The surface this binder covers is rich in positive charge: a helix lined with arginines and lysines, a following loop that offers an isoleucine, and a neighboring patch of polar and aromatic side chains. It belongs to an RloB family protein from Ligilactobacillus ruminis, and the sequence here may be one domain of it.

Target: MSRKSRNKPLSKVITIYCEGESEVAYFKMLGRKYRKLKTIHTDKVKVKSLDANGISILEEAYRQESNKGKKSEEVYVAFDRDDMRDDEVARCVKYANMRGYKILFSSISFEIWILLHFEEVGRQYTNEQLTKKLSGEKYFGTNYAKFKGNSYDKFLYDKVTDAKKNGDKLLKCNANLISDNPYTNISSEIGNIFQTEIF

The starting design, an 85-residue minibinder: MDEYFKRMLEIAEKMAEASDDKVYDLDDALWDVLLEAAEEGAGSREVLEEIAKAMNDWGDDPSAETFREGGAKAVKVLKRILEEQ

This is the structural model for those sequences.
Amino acid sequence: MSRKSRNKPLSKVITIYCEGESEVAYFKMLGRKYRKLKTIHTDKVKVKSLDANGISILEEAYRQESNKGKKSEEVYVAFDRDDMRDDEVARCVKYANMRGYKILFSSISFEIWILLHFEEVGRQYTNEQLTKKLSGEKYFGTNYAKFKGNSYDKFLYDKVTDAKKNGDKLLKCNANLISDNPYTNISSEIGNIFQTEIF
Amino acid sequence: MDEYFKRMLEIAEKMAEASDDKVYDLDDALWDVLLEAAEEGAGSREVLEEIAKAMNDWGDDPSAETFREGGAKAVKVLKRILEEQ
């Protein structure tokens, strides 16, 4: 084995740090979906769960990146608004900008993005309402609270085109990451993250 | 070099027989070892792409069953590669 026996590095290493296992499961599904369109020597998308939220998840992402031998070329941090105030969200945006990170952000929660796979969203939901709605037969057909963290492939793999369309429509109406609810910018970023224009 | 392929084979064998709630984690693990092998220069590009093609051959309609089939196809390819070494 020579010092040059390694394959050429992937063209781009992207890391997505996630607040919870639902986000991890979802972005891993997208990784499985879009790797089929590529050879193994193309872009690498890593998905990791961090047990933190808000500004703390951004700080932990920085710590993780600082301890890596091979730095990510792009860093995304996925987390929910939940009950944060606008000034708390603004601090997260400022911190992310300072580190050159991008935020994958959903108000009130990631489940807004999940719901967009099935239908347009034009009103606000509480987390309890989202959980109840997603449990319905038209959606997951089982207790969604117990489902969270399991694989989305069976339910969502073939619906990503719809989610992109519905998410882009919502984003046109509700474009303010800091103040709008419902909000999600995931639809606008998946093409860049996964290097695809086919959804 | 045989170490990466033996690790991939062990995972692929489990994947081929996995329950629905385990198969996706095993697929992710198999893919991670494949990428690690690629980064470390274990095996030729052609060999690694053959394994990737086998495990990703689940059509347009992913399911636990088609992922198990991908594992079985990867087992077949990996066994051949290990026998040729």

All structures and binding effects here are computed predictions; none was measured in a lab.

At the outset, the binder's second helix sets Asp27 and Asp28 against the target's Arg35 and Arg32, with Tyr24 and Trp31 packed alongside. Its third helix also meets target Arg35 and Ile40, and the loop after it reaches target Lys36. Each round mutates the running best binder and is judged against it. Only improvements carry forward.

Could Asp28Ser + Leu48Phe cost the binder some of its grip? No, the predicted grip stays about as before. Ser28 replaces a salt bridge to target Arg32 with a hydrogen bond, and binder Tyr24 and Asp27 gain contacts with that arginine, perhaps compensating. Phe48 rests on target Ile40 as leucine did. The starting design stays.

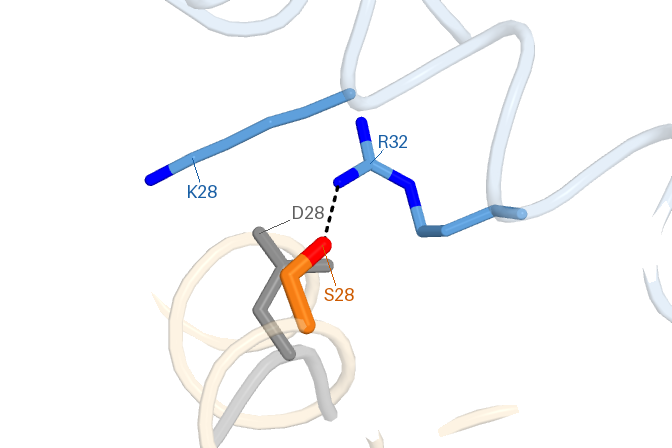
Asp28Ser beside target Lys28 and Arg32, with the old side chain gray, the new one orange and target residues blue. Dashes in these pictures mark polar contacts in a single prediction; the description keeps to bonds found in a majority of the models.

With Met55Leu, is binding tightened or loosened? Tightened, by the look of the prediction. Both side chains only graze target Arg35 from the third helix, so the contacts don't explain the gain. This becomes the running best.

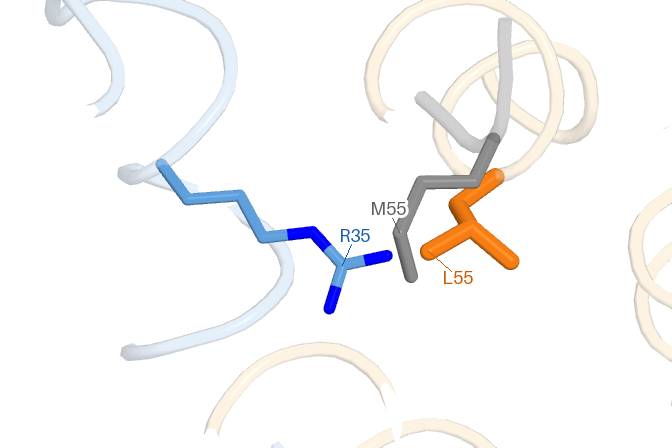
Met55Leu near target Arg35.

Does Glu39Leu + Leu48Tyr + Glu49Asp reduce the binder's hold? Yes, the modelled hold is reduced. Leucine cannot keep the salt bridge that Glu39 makes with target Lys70 in the running best. Tyr48 leans more fully on target Ile40, but the shorter Asp49 nearly loses touch with it. Either loss could matter.

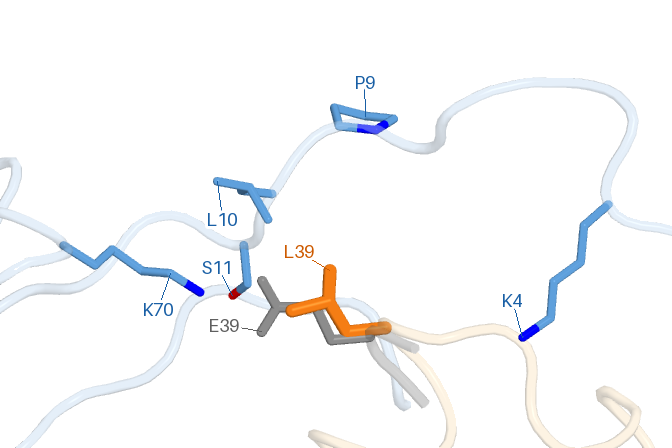
Glu39Leu with target Pro9, Ser11 and Lys70.

Is Glu40Phe + Glu49Ala + Ala52Met predicted to strengthen or weaken binding? To weaken it. Phe40 finds no lasting partner, and Ala49 gives up most of glutamate's packing against target Ile40, although Met52 now lies against target Thr39 and Ile40. Shortening binder position 49 has again accompanied a loss, though never on its own.

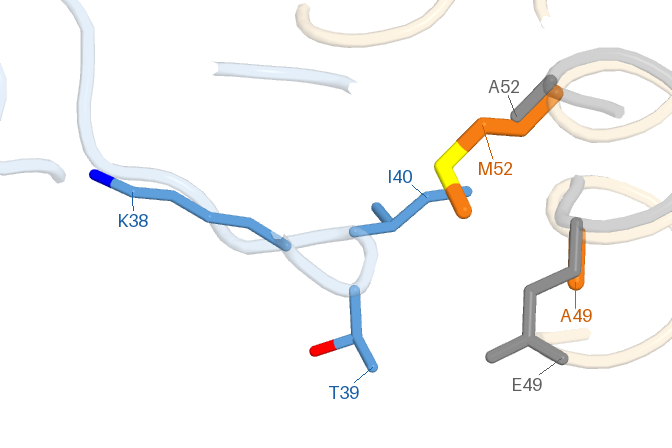
Ala52Met and Glu49Ala beside target Lys38, Thr39 and Ile40.

Suppose we introduce Trp31Phe + Arg45Val: is binding predicted to drop? Yes, it is. Phe31 still lies against target Arg35, but the binder shifts and its Trp58 comes away from target Lys36. Neither side chain at binder position 45 holds a steady contact here, which makes the smaller ring at 31 the likelier cause.

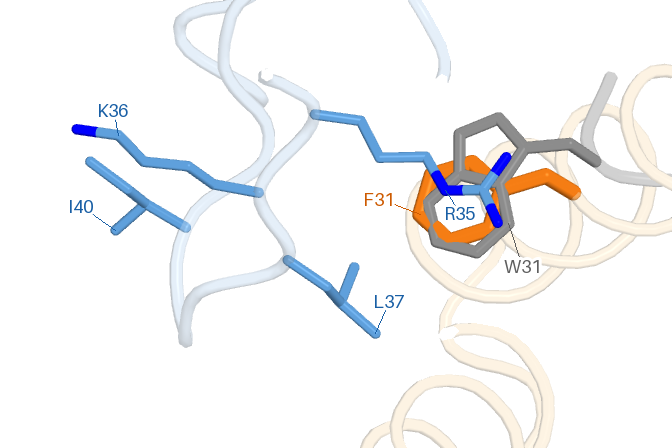
Trp31Phe with target Arg35, Lys36, Leu37 and Ile40.

Could Trp31Arg + Phe67Lys loosen the grip? Yes, the predicted grip loosens sharply. Arg31 brings a positive charge close to target Arg35, and Lys67 abandons the packing that phenylalanine made with target Arg32. The binder moves, losing the hydrogen bond from its Asn56 to target Arg35 and its Trp58 contact with target Lys36. Aromatic rings can lie comfortably along arginines, whereas these cations are probably repelled.

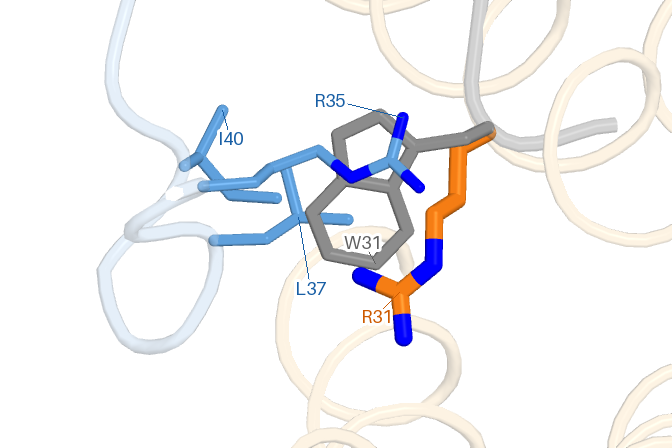
Trp31Arg beside target Arg35, Leu37 and Ile40.

With Asp28Gln + Leu55Met, is binding tighter or looser? Looser, as computed. Neutral Gln28 gives up the salt bridge to target Arg32 and settles against target Lys28. Met55 still only brushes target Arg35, but it undoes an earlier gain, so the lost bridge cannot take all the blame.

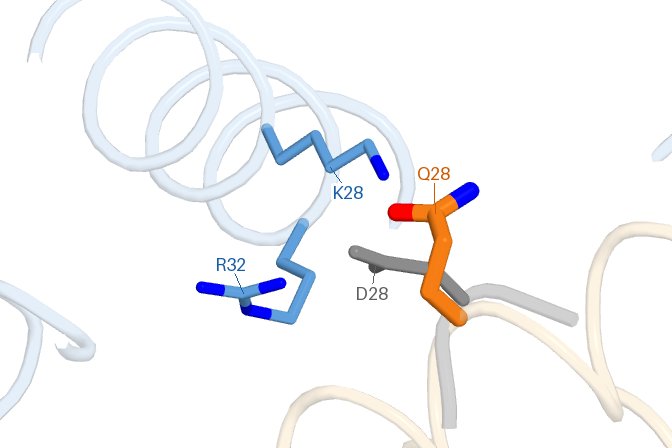
Asp28Gln with target Lys28 and Arg32.

Does Glu39Asp + Asn56Leu lessen the hold on the target? Yes, the predicted hold is weaker. The acid at binder position 39 switches its salt bridge from target Lys70 to Lys44. Leu56 touches target Arg35 and Lys36 but cannot make asparagine's hydrogen bond to the arginine, and the binder shifts. Removing that polar partner is a plausible cost.

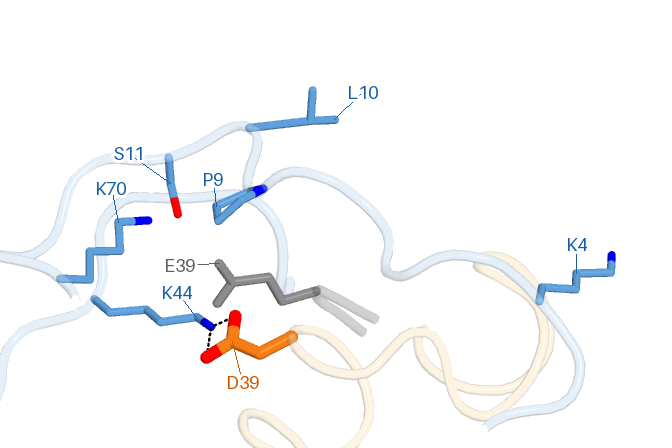
Glu39Asp with target Ser11, Lys44 and Lys70.

Should we expect Leu34Trp + Asn56His + Phe67Asp to strengthen or weaken binding? It is predicted to weaken it greatly. Previously, binder Leu34 rested on target Ile40, Asn56 hydrogen-bonded to target Arg35, and Phe67 lay against target Arg32. The variant cannot be placed reliably on the target, so there are no new contacts to interpret.

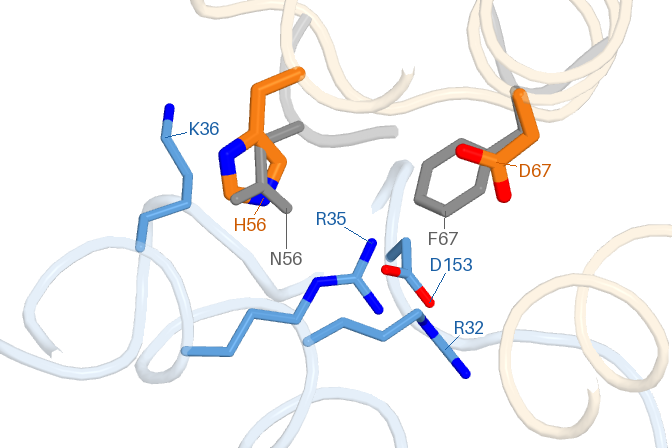
Asn56His and Phe67Asp, laid onto the earlier design's pose, with target Arg32, Arg35, Lys36 and Asp153.

Assume Trp58Phe + Asp60Pro goes in: is binding predicted to drop? No, it's predicted to rise. In the binder's loop, Phe58 gives up tryptophan's contacts with target Arg32 and Tyr157, but stays against target Lys36 and adds a backbone hydrogen bond to it. Pro60 skims target Tyr157 and Asp158, where aspartate had no stable contact. Proline may stiffen the loop helpfully, even though binder Asp61 ends up near the like charge of target Asp158. Both mutations join the running best, and they share the credit.

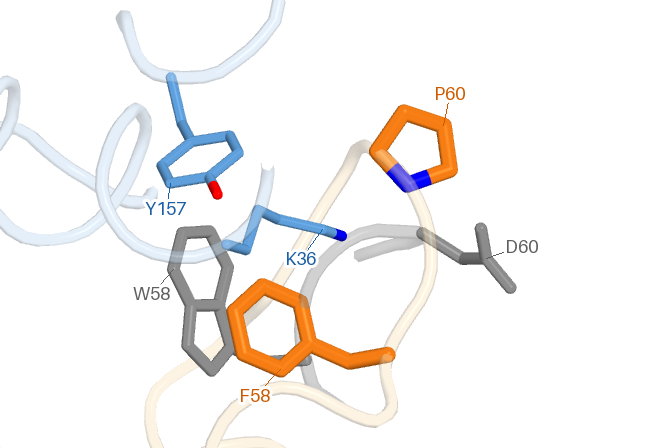
Trp58Phe and Asp60Pro near target Lys36 and Tyr157, with the old binder laid onto the new pose.

Could Ala52Lys cost the binder some grip? Yes, a great deal, according to the prediction. Lysine keeps alanine's contact with target Ile40 and hydrogen-bonds to the backbone of target Lys38. But binder Asn56 loses its hydrogen bond to target Arg35, and Phe58 no longer packs against target Lys36. A long cation seems to unsettle its neighbors on this positive surface.

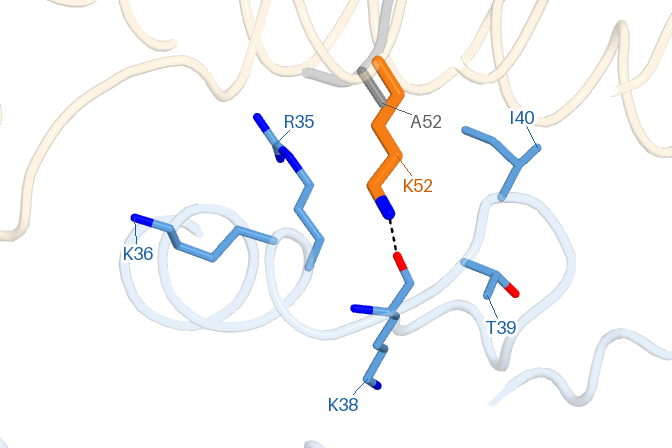
Ala52Lys with target Arg35, Lys36, Lys38 and Ile40.

With Trp31Tyr + Phe58Trp + Pro60Asp, does binding tighten or loosen? It loosens in the model. Tyr31 keeps tryptophan's contact with target Arg35 but not with Ile40. The restored Trp58 regains target Tyr157 and loses the backbone hydrogen bond to target Lys36. Reversing the loop improvement could account for the result, so the tyrosine's share is unclear.

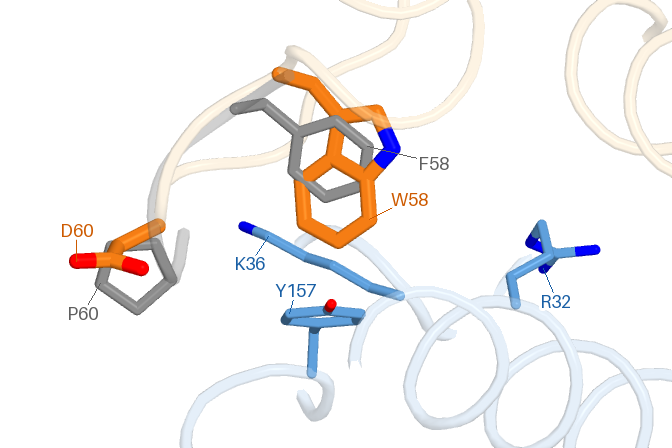
Phe58Trp and Pro60Asp with target Arg32, Lys36 and Tyr157.

Does Asp28Gln + Leu48Asp + Gly59Asp reduce how well the binder holds on? Yes, the computed hold is much reduced. Gln28 again forfeits the salt bridge to target Arg32, Asp48 meets target His41, and Asp59 loses glycine's backbone hydrogen bond to target Lys36. The binder shifts, pulling its Trp31 and Glu49 off target Ile40. Even against a positive surface, where an acid sits appears to matter.

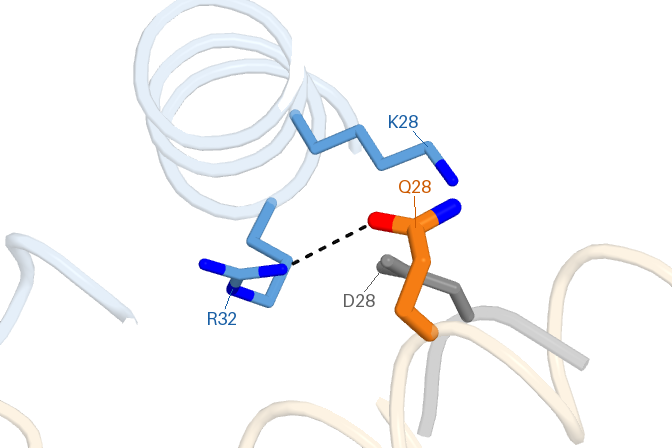
Asp28Gln near target Lys28 and Arg32.

Is Glu39Asp + Ala52Lys + Asn56Asp predicted to strengthen or weaken binding? To strengthen it, and all three mutations carry forward. Asp56 turns the hydrogen bond with target Arg35 into a salt bridge. Lys52 hydrogen-bonds to the backbone of target Arg35 and Lys38 while lying across Thr39 and Ile40, and binder Glu49 gains a bond to that isoleucine's backbone. Asp39 trades contacts with target Lys8, Ser11, Thr42 and Lys70 for a salt bridge to Lys44.

The lysine that was so costly alone thus works in new company. Asp56, one helical turn away, probably balances its charge while securing target Arg35, though a contribution from Asp39 cannot be separated out.

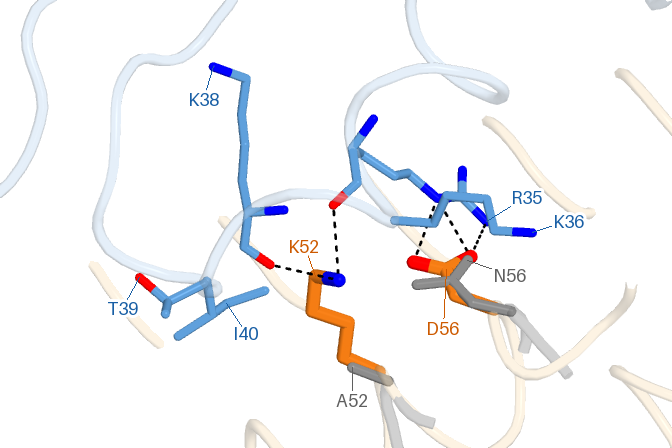
Ala52Lys and Asn56Asp with target Arg35, Lys36, Lys38, Thr39 and Ile40.

If Leu55Trp is introduced, is binding predicted to drop? Yes, it's predicted to fall. Tryptophan presses against target Arg35, which leucine only grazed, and binder Leu48 gains packing with target Ile40. These added contacts don't explain the loss; the large ring may simply fit this site poorly.

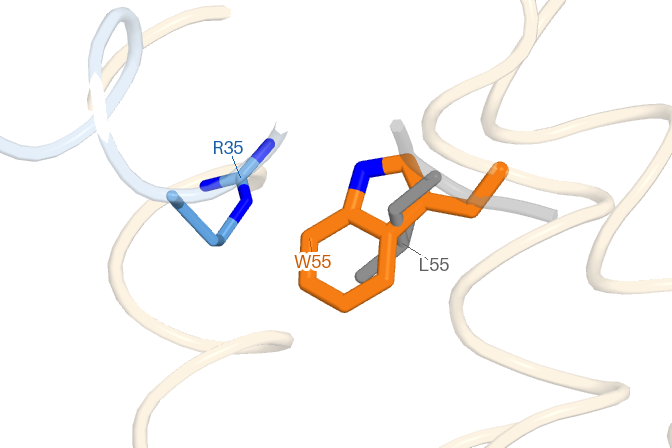
Leu55Trp beside target Arg35.

Could Lys79Arg weaken the grip? No, the predicted grip is about the same. This position on the binder's fourth helix makes no lasting target contact with either side chain, and its charge is conserved. The running best keeps lysine.

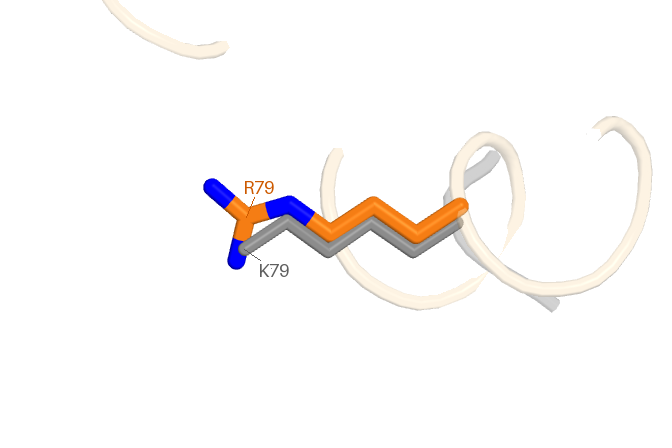
Lys79Arg, with no target residue close enough to draw.

With Tyr24Ala, is binding tightened or loosened? Loosened greatly, the prediction says. Tyrosine spans target Arg32, Ser151 and Asp153, whereas alanine scarcely reaches the first two. Binder Asp56 also loses its packing against target Arg35. Because this mutation stands alone, it is good evidence that the tyrosine anchors the modelled interface.

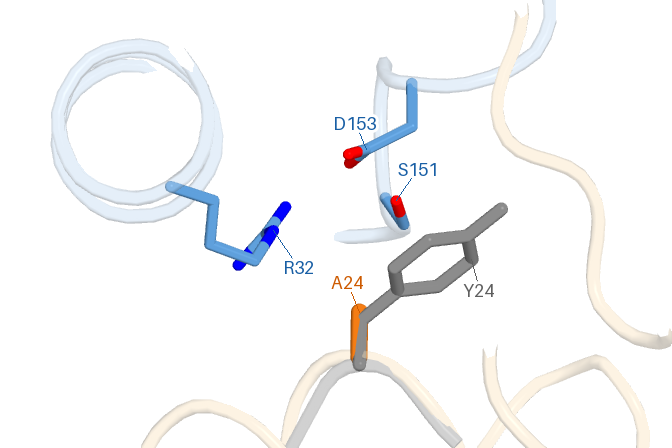
Tyr24Ala with target Arg32, Ser151 and Asp153.

And does Asp27Tyr + Lys52Phe + Gly59Gln reduce the hold? Yes, the predicted hold falls steeply. Tyr27 replaces a salt bridge to target Arg35 with packing. Phe52 lies against target Arg35, Lys36 and Leu37 but cannot donate lysine's hydrogen bonds, and Gln59 loses glycine's backbone bond to target Lys36. The binder shifts, and its Glu49 leaves target Thr39 and Ile40. No single mutation can be blamed.

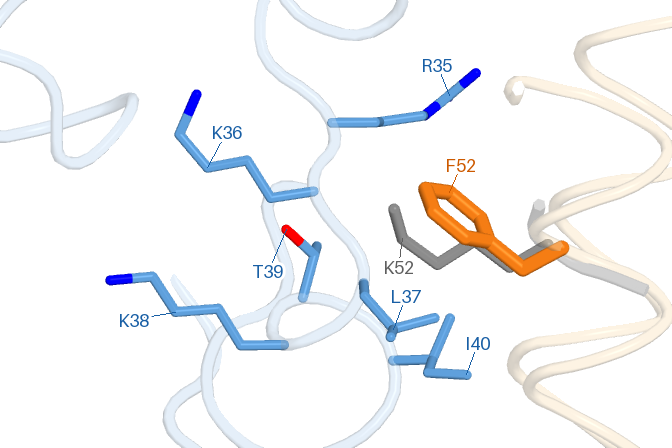
Lys52Phe beside the target stretch from Arg35 to Ile40.

The best design overall comes from round 14 and carries Glu39Asp + Ala52Lys + Met55Leu + Asn56Asp + Trp58Phe + Asp60Pro. It is predicted to bind far better than the starting design, and its interface is modelled with confidence.

Its sequence: MDEYFKRMLEIAEKMAEASDDKVYDLDDALWDVLLEAADEGAGSREVLEEIKKALDDFGPDPSAETFREGGAKAVKVLKRILEEQ

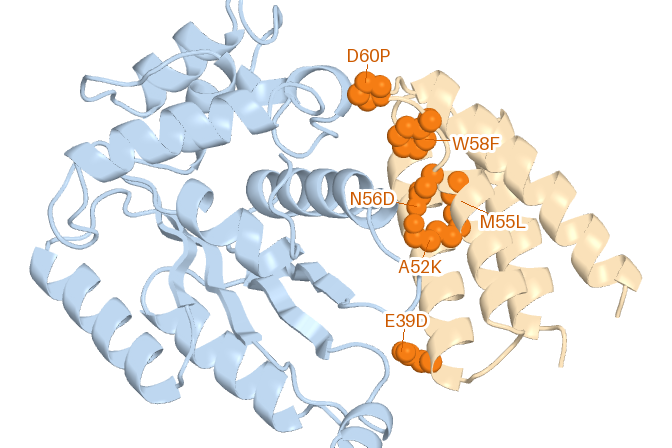
The whole final complex, with the target pale blue, the binder pale orange and the side chains that differ from the start as orange spheres.

So what does this target want from a binder? The predictions favor surrounding its Arg32 and Arg35 with acids and aromatic rings. On the binder, that means Asp27, Asp28 and Asp56 for salt bridges, and Tyr24, Trp31 and Phe67 for packing. Tyr24 has the clearest individual support, while position 28 tolerated serine in a variant that kept a hydrogen bond to the arginine.

Around target Ile40, they favor hydrophobic Leu34 and Leu35 on the binder, plus Glu49 and Lys52, which are long enough both to pack and to hydrogen-bond to the target's backbone. That lysine was favored only alongside Asp56 and Asp39, the latter paired with target Lys44. Leucine suits binder position 55 better than methionine or tryptophan, and a loop of Phe58, Gly59 and Pro60 is favored beside target Lys36.

The predictions argue against trimming Tyr24 or adding an unbalanced positive charge near the target's arginines. More tentatively, since these changes came in groups, they also discourage shrinking binder Trp31, shortening Glu49, replacing Gly59 or making position 56 hydrophobic.